The target is a bacterial carrier domain-containing protein: MSGAVDFEDVVFRAIDRVNELLPDSSALAKRADEPLAAVGSKLDSMGIVNLIVAVEEEVIRQCGAQISLADMRGNEANDPLETVGSLIDHLANTLHCT

The starting binder is a nanobody (VHH): EVQLVESGGGLVQPGGSLRLSCAASGFTFSDYPMSWVRQAPGKGLEWVSYIGSLGLTKNYADSVKGRFTISRDNSKNTLYLQMNSLRAEDTASYYCARHGEDKDSLDVWGQGTLVTVSS

A model of the two together, with the target as the first chain:
């Protein structure tokens, strides 16, 4: 198939893990504009932590890379965790797997 | 019932263009990465192109890079393949296929649409 990592798939699998911990009414949608840290997000502070952990674990699983999203958030004007789309874009721009 | 139905194949001269469509039904299309796969007469299956669930990730086999463009419209549950600069070696049945839980597996296939590139 493709040899490149699909960071949409990485984030979607992380969302699935977080949604297992949430009521159905609070489940994250698999859409680019779904807020994560932005205004209107369904996630509280624990939800954000769970998402960060799930994404970092999935990056290791698919890419073999260890990253810290907390460090990335502290480094710039734009929060990569603002929306699903911004997270996907950030991972794709910063990671080059296989 | 989960279904994929391809259309848009036909006879075209070398250098010509075709646009294939794949209509999806019976599942949440926007949740799944999709691929185009082709089979030339008497040959095995050859993966052609991949597109992520949101259409942000696109990948191509080396044999079609620069000539083919994969796209999707999730509001219409439709996958596309724009084929330009067609060559005789592009003659094949073209299938759209859905990726399963194992991202390297294709669990739902269409019936295919035949593309013939001939003078």
């Amino acid at each position: 198939m493709s040899g490149a990592v699909d960071f949409e798939d990485v984030v979607f699998r992380a969302i699935d893990r977080v949604n297992e911990l949430l009521p159905d009414s609070s489940a994250l949608a698999k859409r680019a504009d779904e807020p994560l840290a932005a205004v209107g997000s369904k996630l509280d502070s624990m939800g954000i932590v769970n998402l960060i952990v799930a994404v970092e674990e999935e990056v290791i699983r698919q890419c073999g890379a260890q990253i810290s999203l907390a460090d990335m958030r502290g480094n710039e004007a734009n929060d990569p965790l603002e929306t699903v789309g911004s997270l996907i874009d950030h991972l794709a721009n910063t990671l080059h797997c296989t | 019932e989960v279904q994929l139905v391809e259309s848009g194949g036909g006879l075209v001269q070398p250098g010509g263009s075709l646009r294939l469509s794949c209509a999806a039904s019976g599942f949440t299309f926007s949740d799944y990465p999709m691929s185009w796969v082709r089979q030339a007469p008497g040959k095995g299956l050859e993966w052609v192109s991949y597109i992520g669930s949101l259409g942000l990730t696109k990948n191509y086999a080396d044999s079609v890079k620069g000539r083919f463009t994969i796209s999707r419209d999730n509001s219409k549950n439709t996958l596309y393949l724009q084929m330009n600069s067609l060559r005789a070696e592009d003659t094949a049945s073209y299938y759209c296929a859905r990726h399963g839980e194992d991202k390297d597996s294709l669990d739902v296939w269409g019936q295919g649409t035949l593309v013939t590139v001939s003078s």

The site combines a helical stretch of the target, including Glu8, Phe12 and Arg13, with loop residues such as Met1, Asp6 and Ala32 and a separate helix bearing Ile88. The nanobody meets it with its CDR2 and CDR3 loops and with framework residue Trp47. Residues are numbered sequentially along each chain, without an antibody numbering scheme.

All structures and binding effects here are computed, and none has been measured. Each round makes one or two swaps in the template, the best binder so far, and is judged against it.

## Round 1: positions 52 and 53

The swaps p.Gly52Lys and p.Ser53Val come together in CDR2. Gly52 only grazes the target's Asp6 and Glu8, while Ser53 makes a backbone hydrogen bond to Glu8 and rests against Phe12.

The predicted consequence is much weaker binding, and the template stays. The variant finds no reliable docking position. Lysine might seem suited to two acidic neighbors, but there may be no room for it, and the valine could also be responsible.

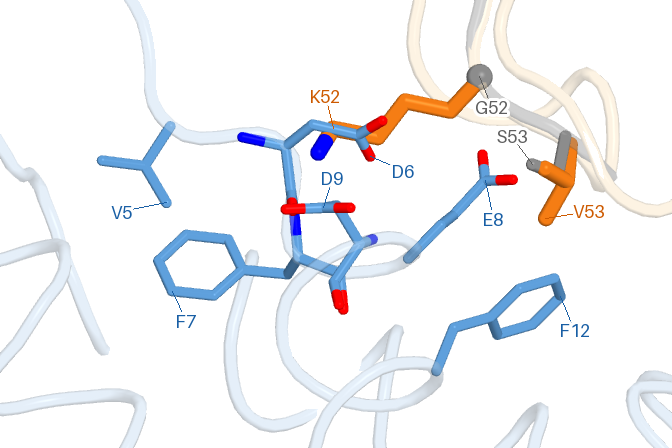
The swaps p.Gly52Lys and p.Ser53Val laid onto the template's pose near target Asp6, Glu8 and Phe12, with old side chains gray, new ones orange and target residues blue. Each close-up shows one of several predicted models, with close polar atoms joined by dashes; some don't hold up in repeat predictions, and the text doesn't count them.

## Round 2: position 59

In CDR2, p.Asn59Met replaces an asparagine that leans on the target's Ser2.

With this swap, binding is expected to improve, and the variant becomes the template. Met59 lies against the target's Met1, Ala4 and Asp6, so its longer, nonpolar chain probably covers this loop better. Elsewhere, the binder's Gly55 gains a backbone hydrogen bond to target Glu8, its Lys103 reaches target Gln62, and its His99 slips off target Met1.

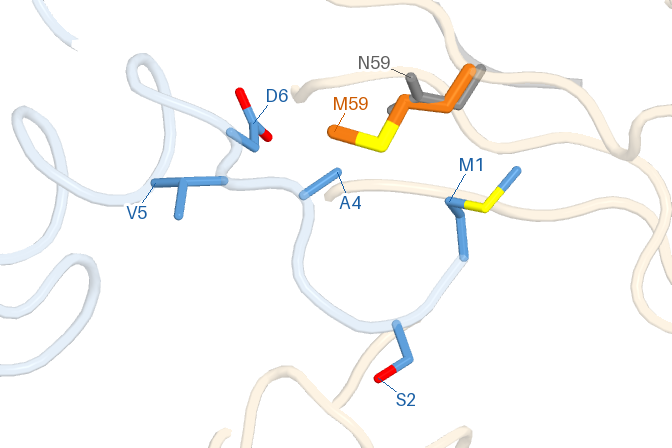
The swap p.Asn59Met beside target Met1, Ser2, Ala4 and Asp6.

## Round 3: position 101

The swap p.Glu101Lys reverses a charge in CDR3, where Glu101 hydrogen-bonds through its backbone to the target's Arg13.

The predicted effect on affinity is detrimental, so the swap is dropped. The backbone bond survives and the binder's Gly100 adds another to Arg13, but its Leu56 loses contact with target Ile88. Placing a positive charge near an arginine is a plausible cost.

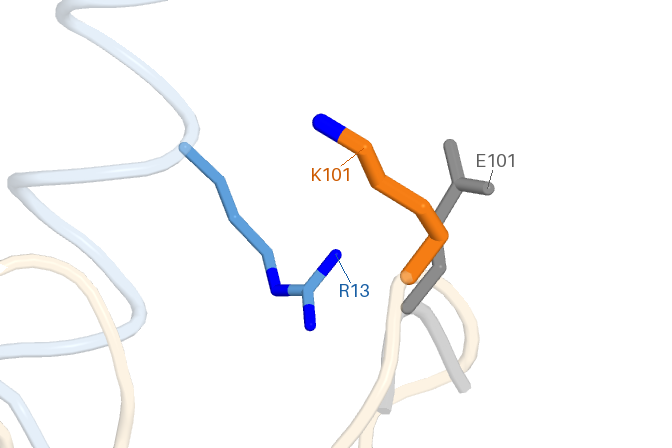
The swap p.Glu101Lys beside target Arg13.

## Round 4: position 102

Also in CDR3, p.Asp102Trp replaces an aspartate that hardly reaches the target's Arg13.

The modelled interface is likely worse than the template's, and Asp102 stays. Tryptophan makes no more contact than aspartate does. The binder's Gly100 and Lys103 gain hydrogen bonds to target Arg13 and the Ala4 backbone, respectively, while its Leu56 leaves target Ile88. The swap may trade a helpful negative charge for a large ring with nothing to cover.

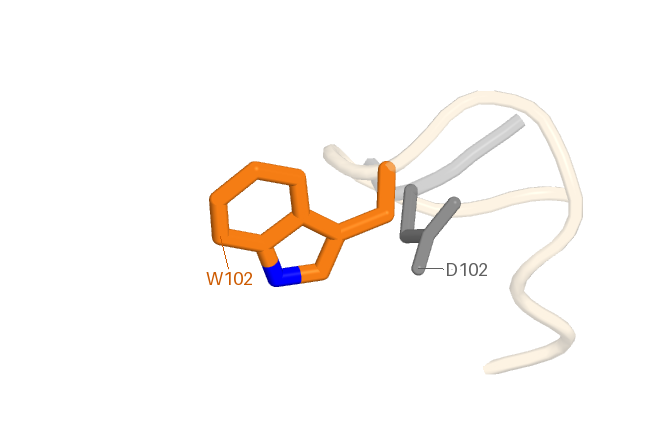
The swap p.Asp102Trp, with no target residue close enough to be drawn.

## Round 5: position 56

The swap p.Leu56Met changes a CDR2 residue that sits against the target's Glu8 and Ile88 and makes a backbone hydrogen bond to Glu8.

Once it is made, the binder is predicted to grip more tightly, and Met56 joins Met59 in the template. The contacts are the same, so they do not explain the gain. An unbranched, flexible chain may simply settle better on this surface.

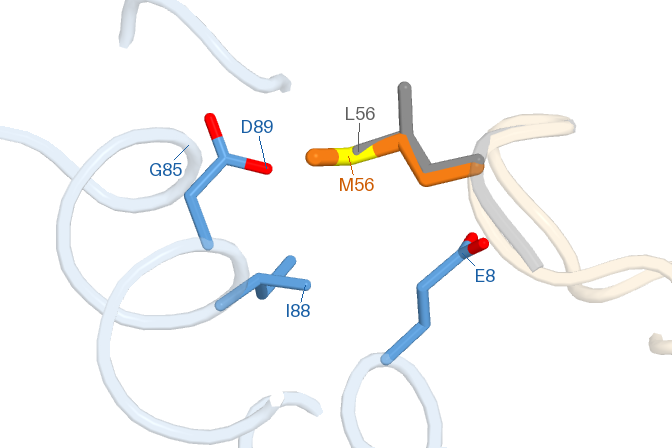
The swap p.Leu56Met among target Glu8, Gly85, Ile88 and Asp89.

## Round 6: position 55

With p.Gly55His, a ring enters CDR2 at a glycine whose backbone hydrogen-bonds to the target's Glu8.

The computed consequence is sharply weakened binding, and Gly55 stays. No dependable bound arrangement emerges. Glycine allows backbone angles that other residues resist, so histidine may distort the turn around Glu8 or crowd the target.

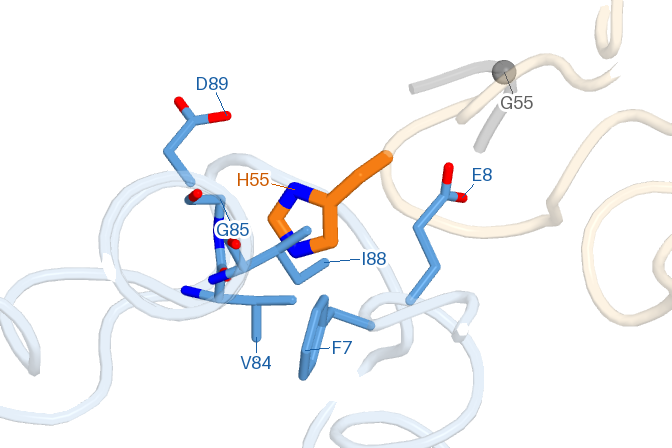
The swap p.Gly55His laid onto the template's pose near target Glu8, Gly85 and Ile88.

## Round 7: positions 53 and 57

The CDR2 swaps p.Ser53Thr and p.Thr57Ser add one methyl group and remove another. Ser53 touches the target's Phe12, Thr57 rests on Asp6 and hydrogen-bonds to both Asp6 and Glu8, and both backbones bond to Glu8.

If these are introduced, binding is predicted to weaken, so neither is kept. Thr53 gains a hydrogen bond to Glu8 but leaves Phe12. Ser57 still bonds to Asp6 and now rests on Glu8 too, but loses its side-chain bond there. Either loss could matter.

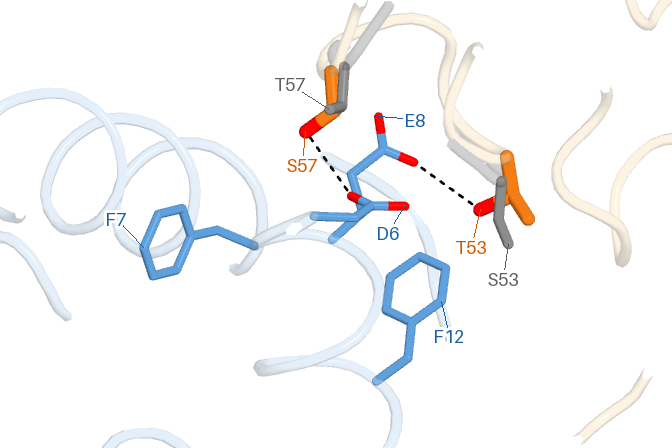
The swaps p.Ser53Thr and p.Thr57Ser near target Asp6, Glu8 and Phe12.

## Round 8: position 52

On its own, p.Gly52Asn puts a modest polar side chain on the CDR2 glycine that skims the target's Asp6 and Glu8.

The expected effect on affinity is strongly detrimental, and the template is unchanged. The variant cannot be placed on the target with confidence. This lone swap suggests that Gly52 matters for its small size or backbone freedom, despite making so little contact.

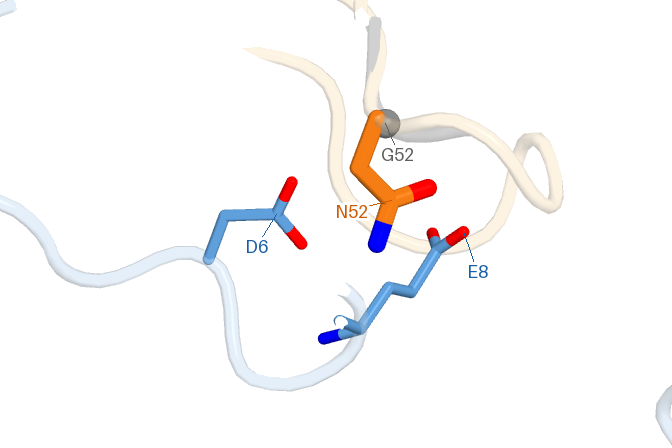
The swap p.Gly52Asn laid onto the template's pose beside target Asp6 and Glu8.

## Round 9: position 57

The swap p.Thr57Ala removes the CDR2 hydroxyl that hydrogen-bonds to the target's Asp6 and Glu8.

The predicted interface is likely poorer than the template's, so Thr57 stays. Alanine touches both acids and retains the backbone bond to Glu8, but both side-chain bonds are gone. Together with round 7, this suggests that a hydroxyl positioned to reach both carboxylates is valuable.

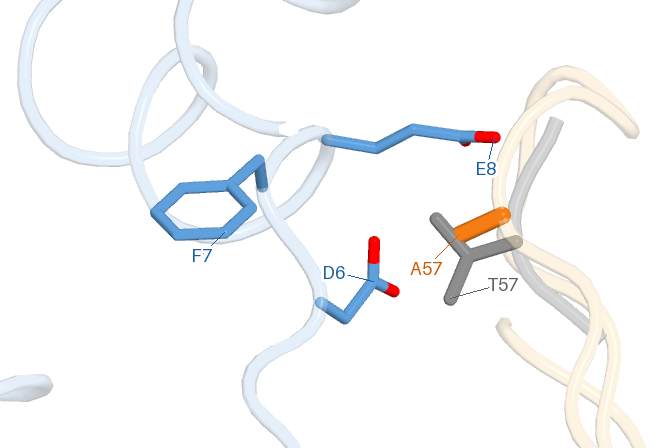
The swap p.Thr57Ala near target Asp6, Phe7 and Glu8.

## Round 10: position 54

In CDR2, p.Leu54Gly strips away a side chain that nestles against the target's Phe12, Arg31 and Ala32. The leucine's backbone also bonds to Glu8.

Once this swap is made, the modelled grip is far looser, and it is discarded. No convincing complex forms. Leucine probably provides a hydrophobic anchor between the target's helix and loop, which glycine cannot supply.

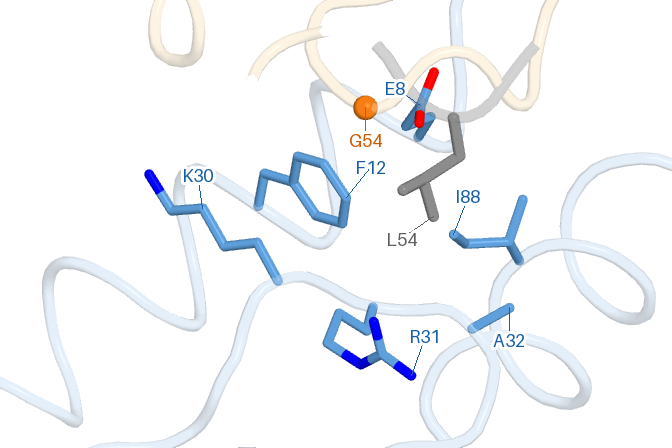
The swap p.Leu54Gly near target Glu8, Phe12, Arg31 and Ala32.

## Round 11: positions 50 and 54

Next come p.Tyr50Met and p.Leu54Ile, both in CDR2. Tyr50 lies against the target's Met1 and Asp6 and hydrogen-bonds to Asp6, while Leu54 contacts Phe12, Arg31 and Ala32 and bonds to Glu8 through its backbone.

The predicted consequence is a large loss of binding, and both swaps are dropped. The binding orientation becomes uncertain. Methionine lacks the tyrosine's ring and hydroxyl, and isoleucine branches closer to the backbone than leucine, but their effects cannot be separated here.

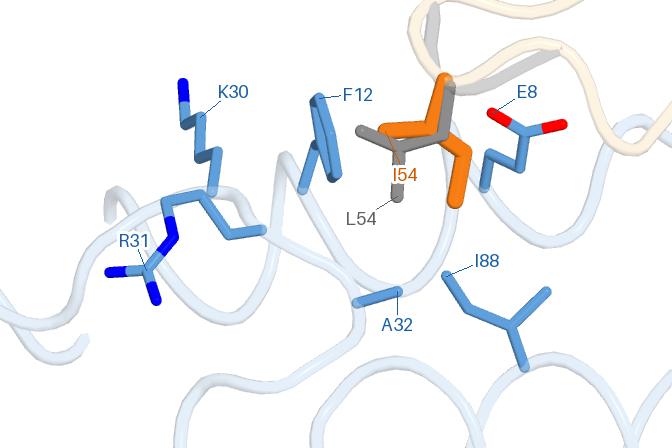
The swap p.Leu54Ile laid onto the template's pose near target Phe12, Arg31 and Ala32.

## Round 12: positions 55 and 56

The swaps p.Gly55Asn and p.Met56Val alter CDR2 neighbors whose backbones both bond to the target's Glu8. Met56 also touches Glu8 and Ile88.

If both are introduced, binding is expected to weaken greatly, so the template stands. The variant has no trustworthy docked position. Losing Gly55 could be enough, as in round 6, though the short, branched valine may also fall short of Ile88.

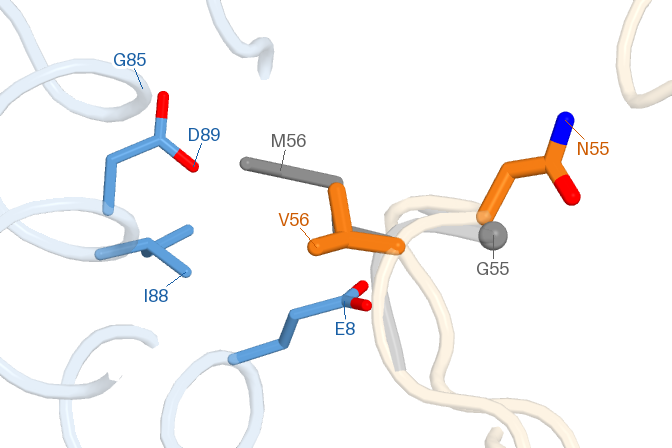
The swaps p.Gly55Asn and p.Met56Val laid onto the template's pose near target Glu8 and Ile88.

## Round 13: position 50

The swap p.Tyr50Ser keeps a hydroxyl but removes the CDR2 ring that contacts the target's Met1 and Asp6.

The computed effect on affinity is severely detrimental, and Tyr50 stays. The binder no longer docks reliably. Serine is probably too short to reproduce tyrosine's hydrogen bond to Asp6, and it offers Met1 little surface.

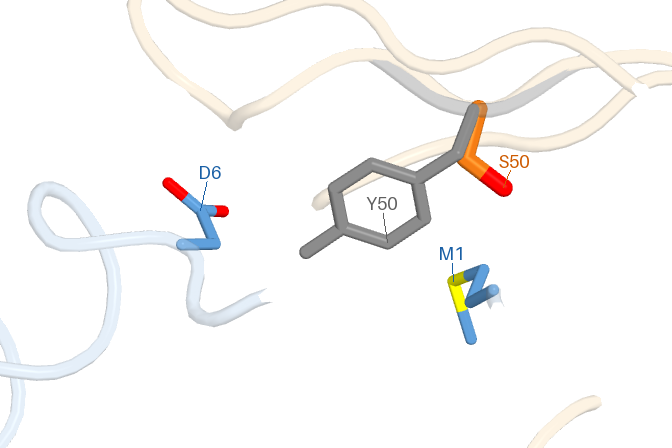
The swap p.Tyr50Ser laid onto the template's pose beside target Met1 and Asp6.

## Round 14: positions 99 and 101

In CDR3, p.His99Tyr accompanies p.Glu101Lys. In the current template His99 again touches the target's Met1, and Glu101 makes its backbone bond to Arg13.

The modelled interface is likely far worse than the template's, and neither swap is kept. Lys101 retains the backbone bond, but Tyr99 has no consistent contact with the target. The drop exceeds that for lysine alone in round 3, hinting that Tyr99 adds a cost, although the template has changed since then.

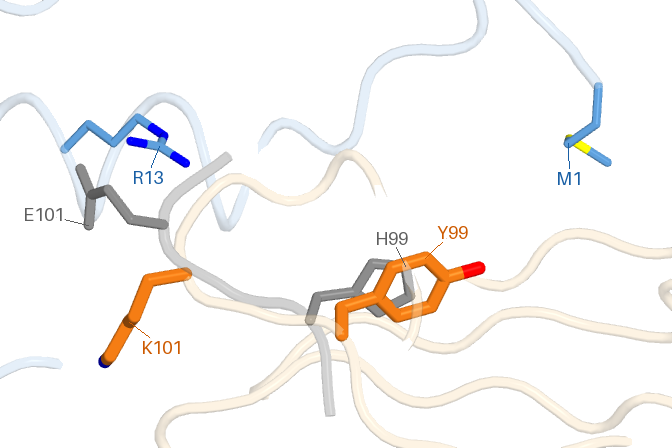
The swaps p.His99Tyr and p.Glu101Lys near target Met1 and Arg13.

## Round 15: positions 52 and 57

The CDR2 pair p.Gly52Tyr and p.Thr57Ala replaces the glycine that brushes the target's Asp6 and Glu8 and the threonine that hydrogen-bonds to both.

Once these are made, the binder is predicted to hold on far more loosely, and the template stays. No credible bound position is found. Ala57 alone still docks in round 9, so the bulky Tyr52 is the likelier cause.

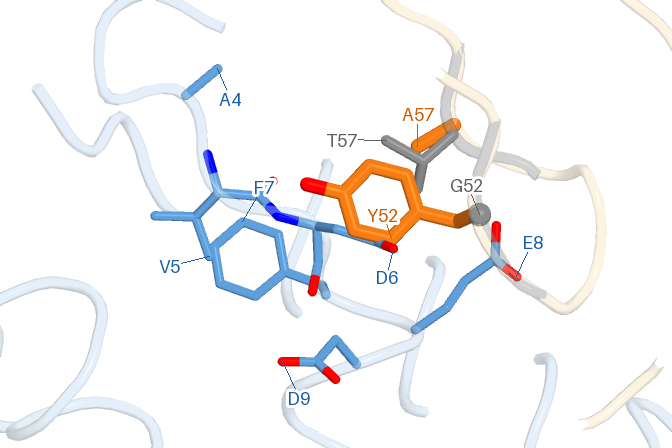
The swaps p.Gly52Tyr and p.Thr57Ala laid onto the template's pose near target Asp6 and Glu8.

## Round 16: position 50

With p.Tyr50Val, a small hydrophobic residue replaces the CDR2 tyrosine that covers the target's Met1 and hydrogen-bonds to Asp6.

The expected consequence is greatly weakened binding, so the swap is dropped. The complex again lacks a dependable arrangement. Neither serine's hydroxyl nor valine's nonpolar surface suffices, suggesting that this position needs tyrosine's combination of reach, ring and hydroxyl.

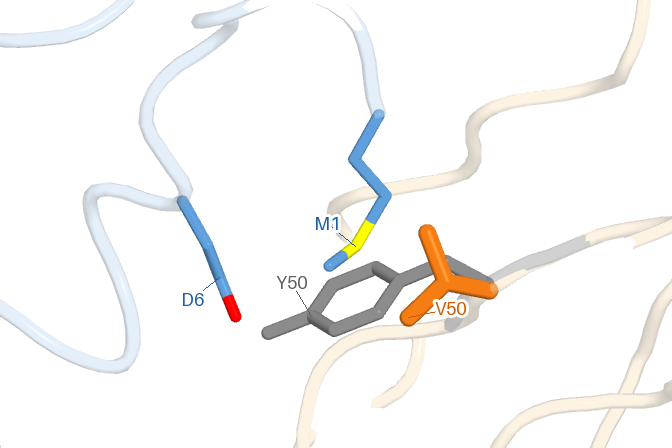
The swap p.Tyr50Val laid onto the template's pose beside target Met1 and Asp6.

## Round 17: positions 53 and 101

The swap p.Ser53Ala in CDR2 comes with p.Glu101Tyr in CDR3. Ser53 touches the target's Phe12 and bonds to Glu8 through its backbone, while Glu101 has only its backbone bond to Arg13.

If both are introduced, binding is predicted to improve, and both enter the template. Ala53 preserves serine's contacts, so that hydroxyl appears dispensable. Tyr101 keeps the backbone bond, adds another hydrogen bond to Arg13 and lies against it, as aromatic rings often do with arginine. That is an appealing explanation, but neither swap is tested alone.

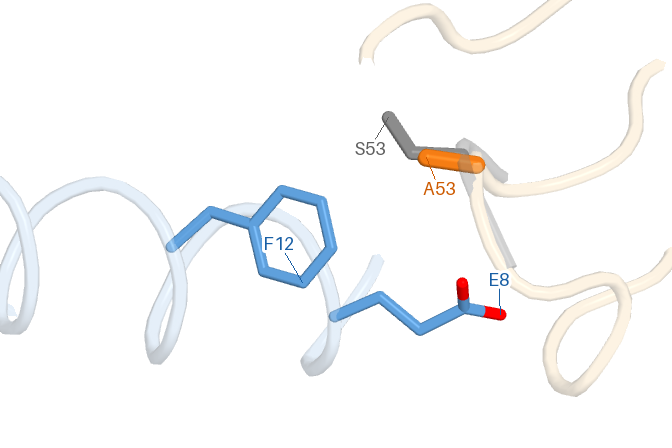
The swap p.Ser53Ala beside target Glu8 and Phe12.

## Round 18: position 56

The swap p.Met56Arg puts a charge on the CDR2 residue that now rests against the target's Glu8, Gly85 and Ile88, with a backbone bond to Glu8.

The predicted effect on affinity is unfavorable, and Met56 stays. Arginine keeps the Glu8 contacts and forms a salt bridge with target Asp89, but leaves Gly85 and Ile88. The binder's Leu54 also loses target Arg31, and its Tyr101 loses the added bond to target Arg13. The salt bridge apparently cannot make up for these losses.

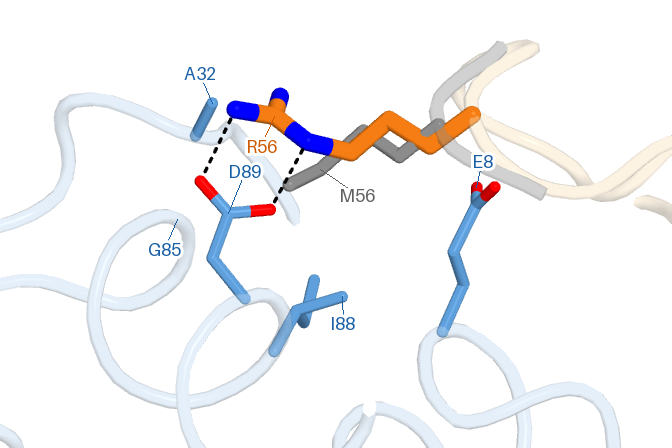
The swap p.Met56Arg among target Glu8, Gly85, Ile88 and Asp89.

## Round 19: position 103

In CDR3, p.Lys103Trp replaces a lysine that hydrogen-bonds to the target's Gln62.

The computed interface is likely worse than the template's, so Lys103 stays. Tryptophan gives up Gln62 to hydrogen-bond with target Asp9 and lie against Asp9 and Arg13. As in round 18, the binder's Leu54 loses target Arg31 and its Tyr101 loses a bond to Arg13. The new ring may gain its contacts at the expense of existing ones.

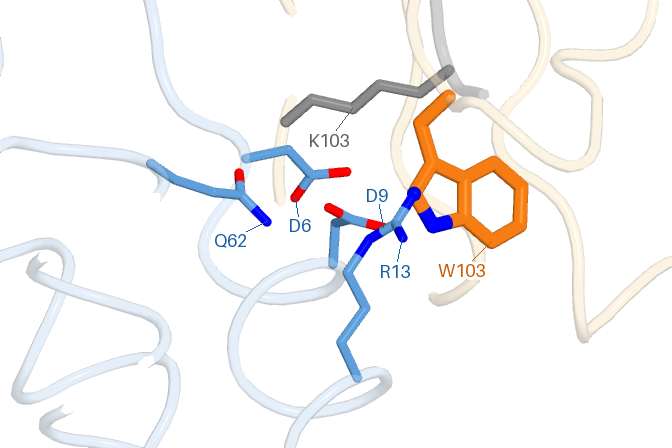
The swap p.Lys103Trp near target Asp9, Arg13 and Gln62.

## The resulting design

The best design overall is the template from round 17: EVQLVESGGGLVQPGGSLRLSCAASGFTFSDYPMSWVRQAPGKGLEWVSYIGALGMTKMYADSVKGRFTISRDNSKNTLYLQMNSLRAEDTASYYCARHGYDKDSLDVWGQGTLVTVSS

It carries p.Ser53Ala, p.Leu56Met, p.Asn59Met and p.Glu101Tyr. It is predicted to bind far better than the starting nanobody, with moderate confidence in the modelled interface.

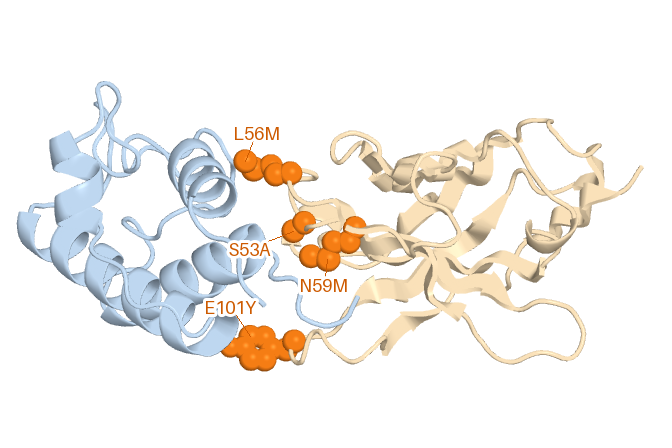
The whole final complex, with the target pale blue, the binder pale orange and the side chains that differ from the start as orange spheres.

## What this target wants

The predictions favor a CDR2 loop that cradles the target's Glu8 with backbone hydrogen bonds, with glycine at binder positions 52 and 55. The target's Asp6 is best served by the binder's Tyr50 and Thr57, whose hydroxyl also reaches Glu8.

Around this polar center, they favor nonpolar side chains on the binder: a small one at 53 against target Phe12, leucine at 54 against Phe12, Arg31 and Ala32, methionine at 56 against Gly85 and Ile88, and methionine at 59 against Ala4 and Asp6. In CDR3, the favored combination has His99 on target Met1, Tyr101 on target Arg13 and Lys103 reaching target Gln62, though Tyr101's benefit is seen only alongside Ala53.

The predictions argue against adding side chains at binder positions 52 and 55, shrinking 50 or 54, removing the hydroxyl at 57, placing a positive charge at 56 or 101, and putting tryptophan at 102 or 103. A new salt bridge or ring contact is not expected to help here if it costs the contacts already in place.